# Nanobody substitutions against a DUF4440 domain-containing protein

The target was a bacterial DUF4440 domain-containing protein.

Target sequence: MEAIRAAMDHLIDRATNYDIDALQSIYHDDFHTTLVAPDSTVTTFNKQEFIEHFRKQADAGKHQLNTWAEWHDFHILGDTGVSVLTRKHSGMNNQEMKLLCNIEWRFEDGRWQVLREAIFMQPLDS

Starting nanobody, numbered sequentially along the chain: EVQLVESGGGVVQPGGSLRLSCAASGFTFRERVMYWYRQAAGIERELIAAIFGDGPAYYVDSVKGRFTISRDNSENTMYLQMNSLRAEDTGLYYCATLSRDRDRTIRLYWGQGTLVTVSS

Modelled complex:
């Protein structure tokens, strides 16, 4: 439990600072993410596409992402972990978004890596 | 096989400093998350600090600002610099890492520990 919590803190810390090299190590090579917009539009990115999105944002000079997180659930079974959290994020056009995230972790190469993510995006009361 | 050897423990007065070392072998150190745990008498081992292969470190509140974890990937060694030591810091200090067992179970592996005693 404590080790996966440290991995989750590491992910938030590195991602909110656009640390591309760290993200290459945190995300499993088979990673993909599914984003669900407020209108139920579904978009899927593989690892390369996802990290390129972070790189473009970093190149555009964006400020550190919102570091706020509320953790709801954590489960470990063998080499698989699942965590559920809520995040805040400045979405497109700088509108503040609430992100409900389900993260699937895999233990591989001596560390917990993010294998899958499902992100449900909602506007924050705007 | 994972092998971890702690050293640097000793007796020190309150307010003093110690530097612990952890020599690691049997795995690819540079990518591994490394941990320090401590165990006071009558208490279960507790995580106090973690350091990731890329260098970021995380601490429990009771040691933030007083302890610094670091690593030297070229020497396969992790360190714990302990400053402003208090009596409640007394205990056995273990370095640790997670590893997959032969039965695919993921377990924490520890060294033998090094004793830190903070007393006047």
């Amino acid at each position: 439990m404590e080790a996966i919590r440290a991995a989750m803190d590491h992910l938030i810390d590195r991602a909110t600072n656009y640390d591309i090299d760290a993200l290459q190590s945190i995300y499993h090579d088979d990673f993909h993410t599914t984003l669900v917009a407020p209108d139920s539009t579904v978009t899927t990115f593989n690892k390369q596409e996802f990290i390129e999105h972070f790189r473009k944002q970093a190149d555009a000079g964006k400020h550190q992402l919102n570091t706020w997180a509320e953790w709801h659930d954590f489960h470990i079974l063998g080499d698989t972990g699942v965590s559920v959290l809520t995040r805040k994020h400045s979405g497109m056009n700088n509108q503040e978004m609430k992100l409900l995230c389900n993260i699937e972790w895999r233990f591989e190469d001596g560390r917990w890596q993010v294998l899958r993510e499902a992100i449900f995006m909602q506007p924050l009361d705007s | 096989e994972v092998q971890l050897v702690e050293s640097g423990g000793g007796v020190v007065q309150p307010g003093g400093s110690l530097r612990l070392s952890c020599a690691a072998s049997g795995f690819t150190f540079r990518e591994r998350v490394m941990y320090w745990y401590r165990q006071a008498a009558g208490i279960e081992r507790e995580l106090i600090a973690a350091i990731f292969g890329d260098g970021p470190a995380y601490y429990v509140d009771s040691v933030k600002g007083r302890f610094t974890i670091s690593r030297d990937n070229s020497e396969n060694t992790m360190y714990l610099q302990m400053n402003s030591l208090r009596a409640e810091d007394t205990g056995l200090y273990y370095c640790a890492t997670l590893s997959r067992d032969r039965d695919r179970t993921i377990r924490l592996y520890w060294g033998q520990g090094t004793l830190v005693t903070v007393s006047s």

No experimental measurements were involved: all structures and effects on binding were computational predictions.

## The CDRs and their target partners

The first mutant, Y58N, replaced a CDR2 tyrosine that lay against the target's Asp9, His10 and Asp13 and hydrogen-bonded to Asp13. It was predicted to destabilize the complex strongly. No reliable binding pose emerged, but asparagine probably lacked the reach and broad surface of the ring.

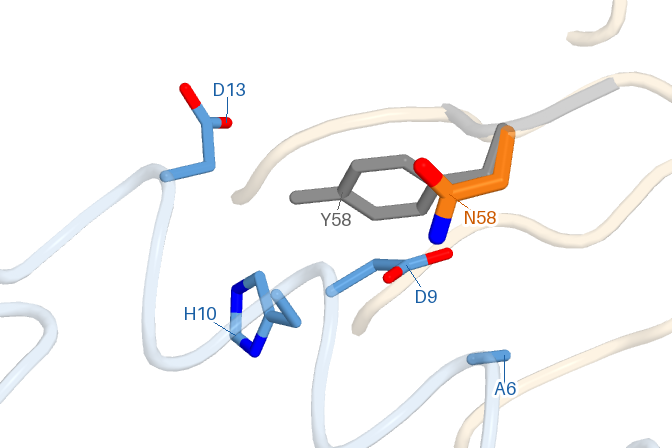
Y58N overlaid on the earlier pose, with the old side chain gray, the new one orange, and target residues Ala6, Asp9, His10 and Asp13 blue. Only one of the repeated predictions is pictured each time, with dashes for its possible hydrogen bonds; the description keeps to bonds found in a majority of the models.

In CDR3, I106R altered an isoleucine nestled against the target's Asp79, Phe107 and Trp112. The prediction was a large destabilization, and the mutant could not be placed with confidence. A long, charged side chain may have suited this aromatic patch poorly, even with an aspartate nearby.

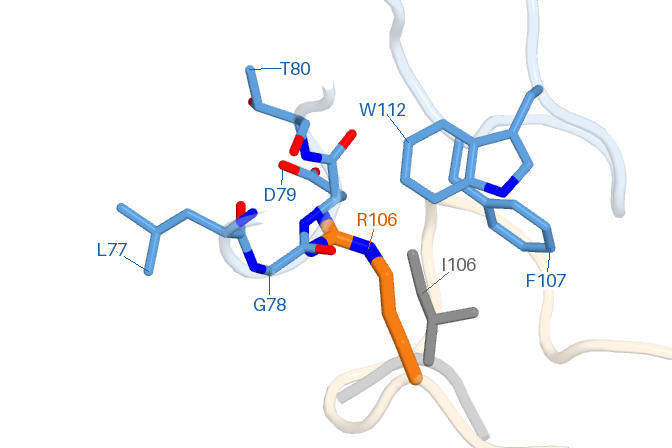
I106R overlaid on the earlier pose, near target Asp79, Phe107 and Trp112.

R32I changed a CDR1 arginine that rested on the target's Gly110. This too was predicted to destabilize the complex severely. With the pose uncertain, the cause was unclear, although isoleucine's branching next to the backbone might have disturbed the loop.

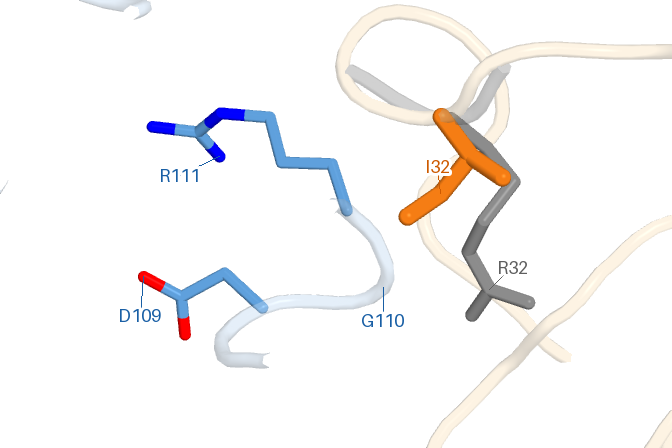
R32I overlaid on the earlier pose, beside target Asp109, Gly110 and Arg111.

Y35F removed the hydroxyl from a CDR1 tyrosine in contact with the target's Ala3. The modelled complex was greatly destabilized, again without a dependable pose. The hydroxyl appeared to matter, yet it had made no evident hydrogen bond to the target, so the contacts offered no explanation. The starting design remained the baseline.

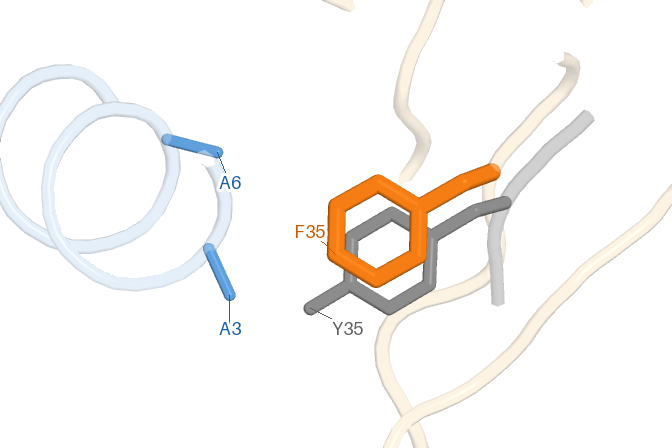
Y35F with target Ala3 and Ala6.

The next mutant combined E31N in CDR1 with G53P in CDR2. The binder's Glu31 had formed a salt bridge with the target's Arg111, while its Gly53 had no persistent partner. Together the substitutions were predicted to stabilize the complex, and both entered the baseline. Neither new residue touched the target consistently in this model. Proline may have stiffened CDR2 in a useful shape, but neither substitution was tested alone.

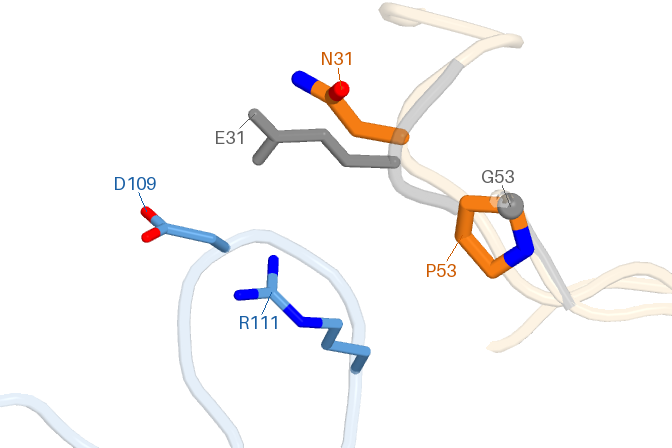
E31N and G53P with target Asp109 and Arg111.

## CDR2 beside the target's His10 and Arg14

P56G removed a CDR2 proline that sat against the target's His10 and Arg14. A more stable complex was predicted, and Gly56 was carried forward. The glycine only grazed His10. Nearby, the binder's Asp54 met the target's Ala22 and was no longer close to the like charge of its Asp19. Binder Tyr58 gained contact with target Ala6, giving up its packing on His10 and its hydrogen bond to Asp13. Release from proline's backbone constraint plausibly let the loop settle more comfortably.

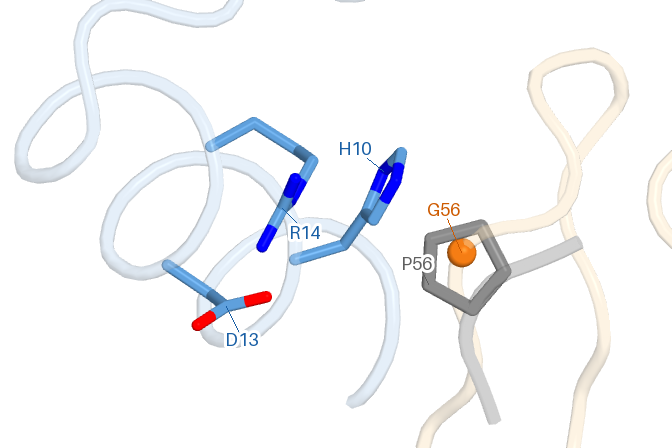
P56G with target His10, Asp13 and Arg14.

G56H then put a histidine in place of that glycine, with its faint contact to target His10. Predicted stability was essentially unchanged, so the baseline kept Gly56. The histidine hydrogen-bonded to the target's Arg14 and Asp19 and leaned on Arg14. Such bonds compete with water and may have brought little net gain. The result also suggested that losing proline had mattered more than acquiring glycine.

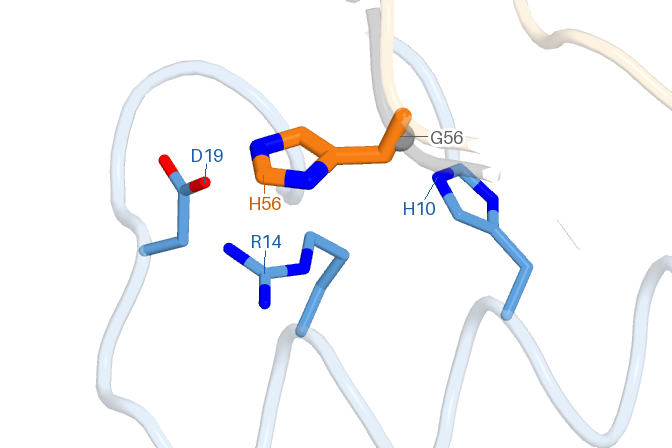
G56H with target His10, Arg14 and Asp19.

## Around the target's Asp79, Phe107 and Gly110

S99F enlarged a CDR3 serine that just brushed the target's Phe107. This substitution was predicted to stabilize the complex and joined the baseline. The new phenylalanine also made only marginal contact with Phe107. However, the binder's Arg100 and Arg104 now packed against target Asp79, and Arg104 formed a backbone-to-backbone hydrogen bond with it. The benefit was therefore probably indirect, arising from the shape of CDR3.

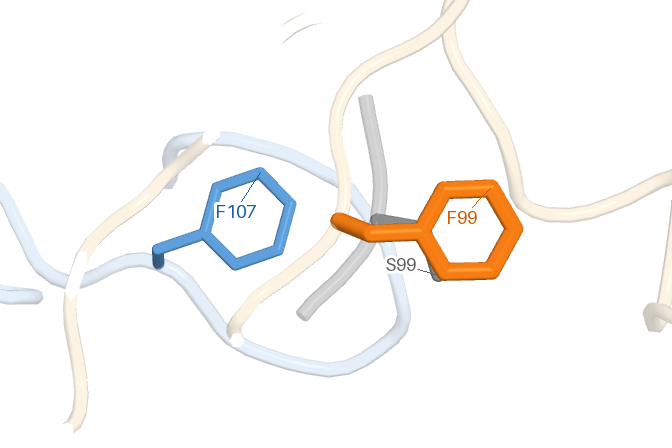
S99F with target Phe107.

R32Y revisited the CDR1 arginine, by now only lightly touching the target's Gly110. The computed effect was neutral, and Arg32 stayed. Tyrosine lay against Gly110, binder Asn31 packed and hydrogen-bonded with target Asp109, and the backbone of binder Val33 bonded to that of Gly110. These additions brought no clear advantage. Although the baseline had changed since R32I, the contrast suggested that shape mattered more here than positive charge.

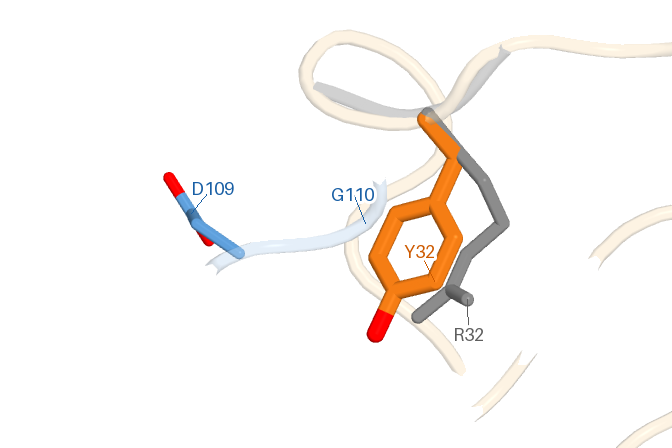
R32Y with target Asp109 and Gly110.

R100S shortened a CDR3 arginine that packed against the target's Asp79 and Phe107, with a salt bridge to the former and a hydrogen bond to the latter's backbone. The complex was predicted to be about as stable as before, and the baseline was retained. Serine kept only the packing on Phe107. Perhaps the lost interactions had barely repaid the cost of immobilizing and dehydrating an arginine.

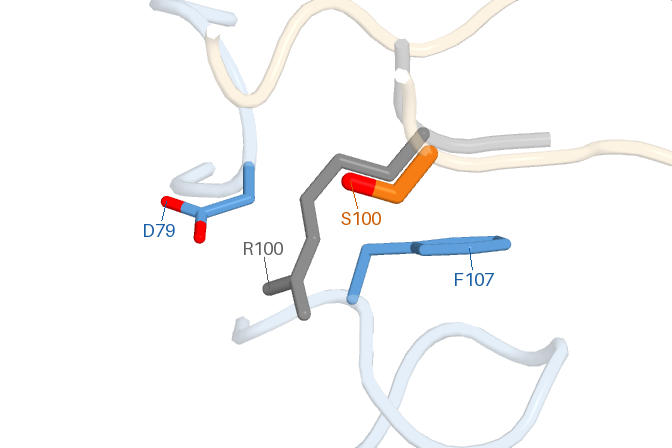
R100S with target Asp79 and Phe107.

## The target's first helix

F52P replaced the CDR2 phenylalanine that covered the target's Ala6, Ala7 and His10. Strong destabilization was predicted. Proline reached only His10, and binder Arg104 lost its packing on target Asp79. The small alanines probably offered a flat, nonpolar surface that needed a broad ring over it, though proline could also have distorted the backbone.

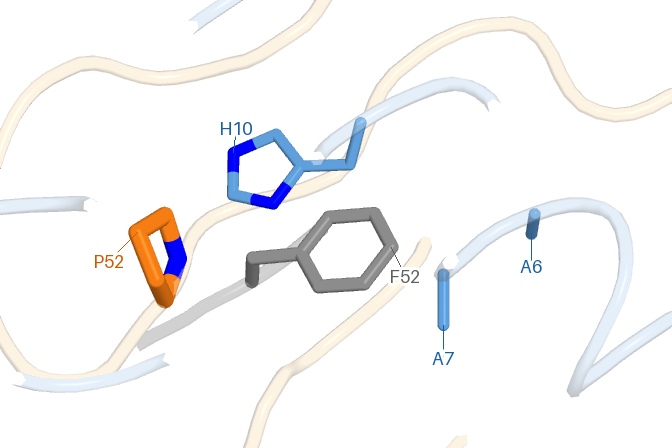
F52P with target Ala6, Ala7 and His10.

F52Q exchanged the same helix-covering ring for a flexible, polar side chain. It was likewise predicted to destabilize the complex sharply. Glutamine contacted only target His10. Binder Val33 gained contact with target Arg111, but binder Asp54 left the target's Ala22 and again approached its negatively charged Asp19. Because such different replacements both uncovered Ala6 and Ala7, lost hydrophobic packing was the likeliest shared cause.

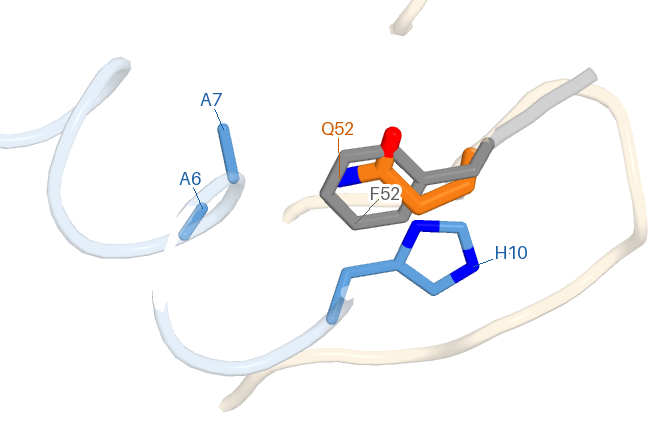
F52Q with target Ala6, Ala7 and His10.

## Across the target's helix and aromatic patch

G56S was paired with R104G. The binder's Gly56 had skimmed target His10, whereas Arg104 in CDR3 had held target Asp79 through packing, a salt bridge and a backbone hydrogen bond. The pair was predicted to destabilize the complex. Ser56 hydrogen-bonded to the target's His10 and touched its Arg14, but Gly104 scarcely reached target Gly78 and Asp79, and binder Arg100 stopped packing on target Phe107. A looser CDR3 may have outweighed the new CDR2 contacts, although the effects could not be separated.

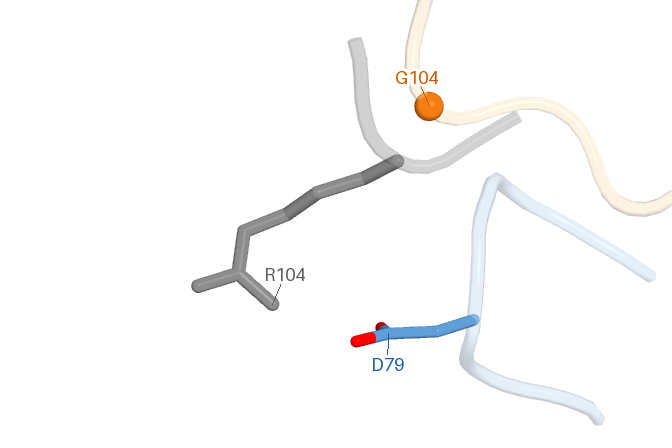
R104G with target Asp79.

Another double mutant carried Y35W and I106M. The binder's Tyr35 had rested on target Ala3, and its Ile106 on target Asp79, Phe107 and Trp112. Predicted stability fell. Trp35 spanned the target's Ala3 and Ala6, while Met106 touched its Gly78, Asp79 and Phe107 but lost Trp112. Binder Val33 gained a backbone hydrogen bond to target Gly110 and contact with Arg111, and binder Asp54 came near target Asp19. The lost tryptophan contact or the charge repulsion might have been responsible, but neither substitution could be singled out.

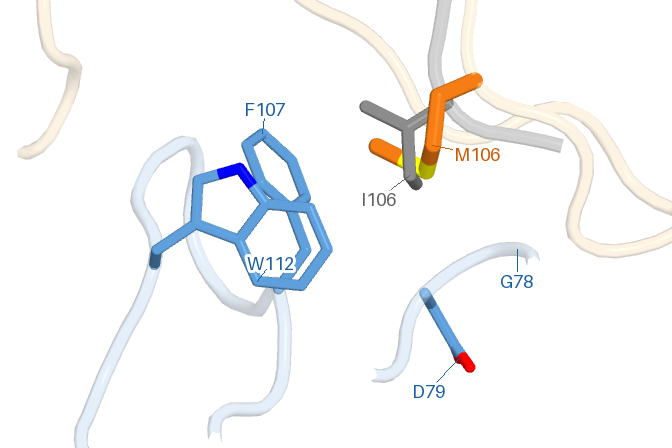
I106M with target Gly78, Asp79, Phe107 and Trp112.

F52Y added a hydroxyl to the CDR2 ring lying over the target's Ala6, Ala7 and His10. It was predicted to destabilize the complex, though less than proline or glutamine had. Tyrosine hydrogen-bonded to the backbone of both alanines and still packed on Ala7 and His10, but no longer on Ala6. Accommodating a polar group apparently cost more than the new bonds returned.

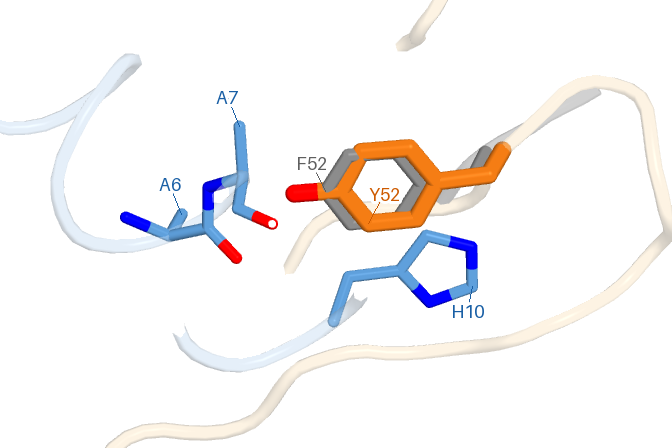
F52Y with target Ala6, Ala7 and His10.

I106V trimmed the CDR3 isoleucine that contacted the target's Asp79, Phe107 and Trp112. The prediction showed no appreciable change in stability, and the baseline kept Ile106. Valine preserved the same partners, which suggested that a compact, branched hydrophobic side chain was sufficient.

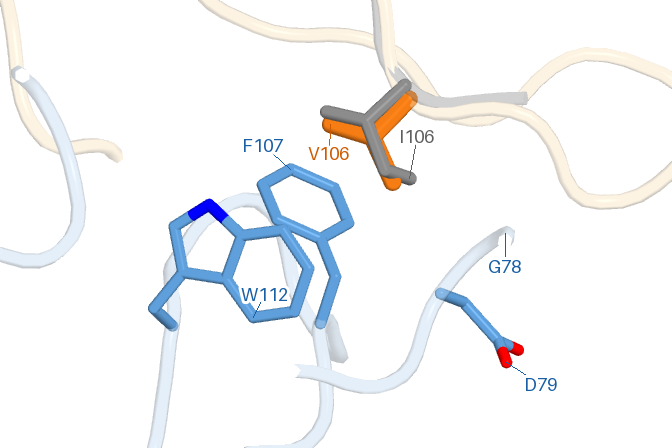
I106V with target Gly78, Asp79, Phe107 and Trp112.

G56N and I106Y together replaced the binder glycine at the edge of target His10 and the isoleucine on target Asp79, Phe107 and Trp112. This mutant was predicted to destabilize the complex greatly. Asn56 lay against the target's Arg14. Tyr106 kept the aromatic partners and reached target Ile76, but neither it nor binder Arg104 packed on Asp79 any longer. The bulky ring may have pushed CDR3 off that loop, although a contribution from Asn56 could not be excluded.

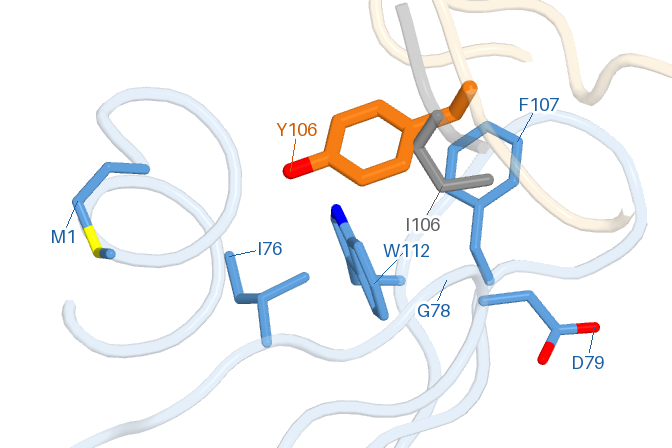
I106Y with target Ile76, Asp79, Phe107 and Trp112.

## The whole interface

The best design in the series carried E31N, G53P, P56G and S99F. Its interface was modelled with confidence, and its complex was predicted to be far more stable than that of the starting nanobody.

Final sequence: EVQLVESGGGVVQPGGSLRLSCAASGFTFRNRVMYWYRQAAGIERELIAAIFPDGGAYYVDSVKGRFTISRDNSENTMYLQMNSLRAEDTGLYYCATLFRDRDRTIRLYWGQGTLVTVSS

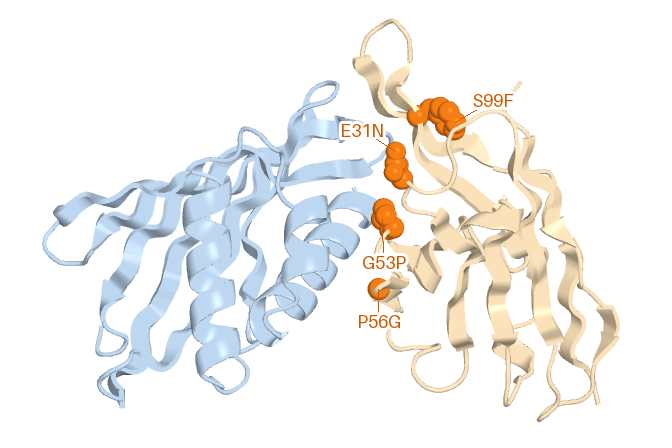
The final complex, with the target pale blue, the binder pale orange, and side chains that differ from the start as orange spheres.

Along the target's first helix, the predictions favored aromatic binder residues: Phe52 over Ala6, Ala7 and His10, Tyr58 against Ala6 and Asp9, and Tyr35, hydroxyl included, against Ala3. On the target's Phe107 and Trp112, they favored a compact hydrophobic residue, isoleucine or valine, at binder position 106. The binder's Arg104 probably helped to hold target Asp79, whereas its Arg100 could become serine at little predicted cost.

Loop shape also seemed important, since the predicted gains came from binder residues with little direct contact: Gly56, Phe99, and Asn31 with Pro53, a pair that did reach target Arg111 in the final model. On the binder, the predictions argued against proline at 56, isoleucine at 32, phenylalanine at 35, asparagine at 58, and smaller or more polar residues at 52. At 106 they disfavored arginine and, less certainly, other long or bulky side chains. Overall, they favored preserving close nonpolar packing over adding hydrogen bonds.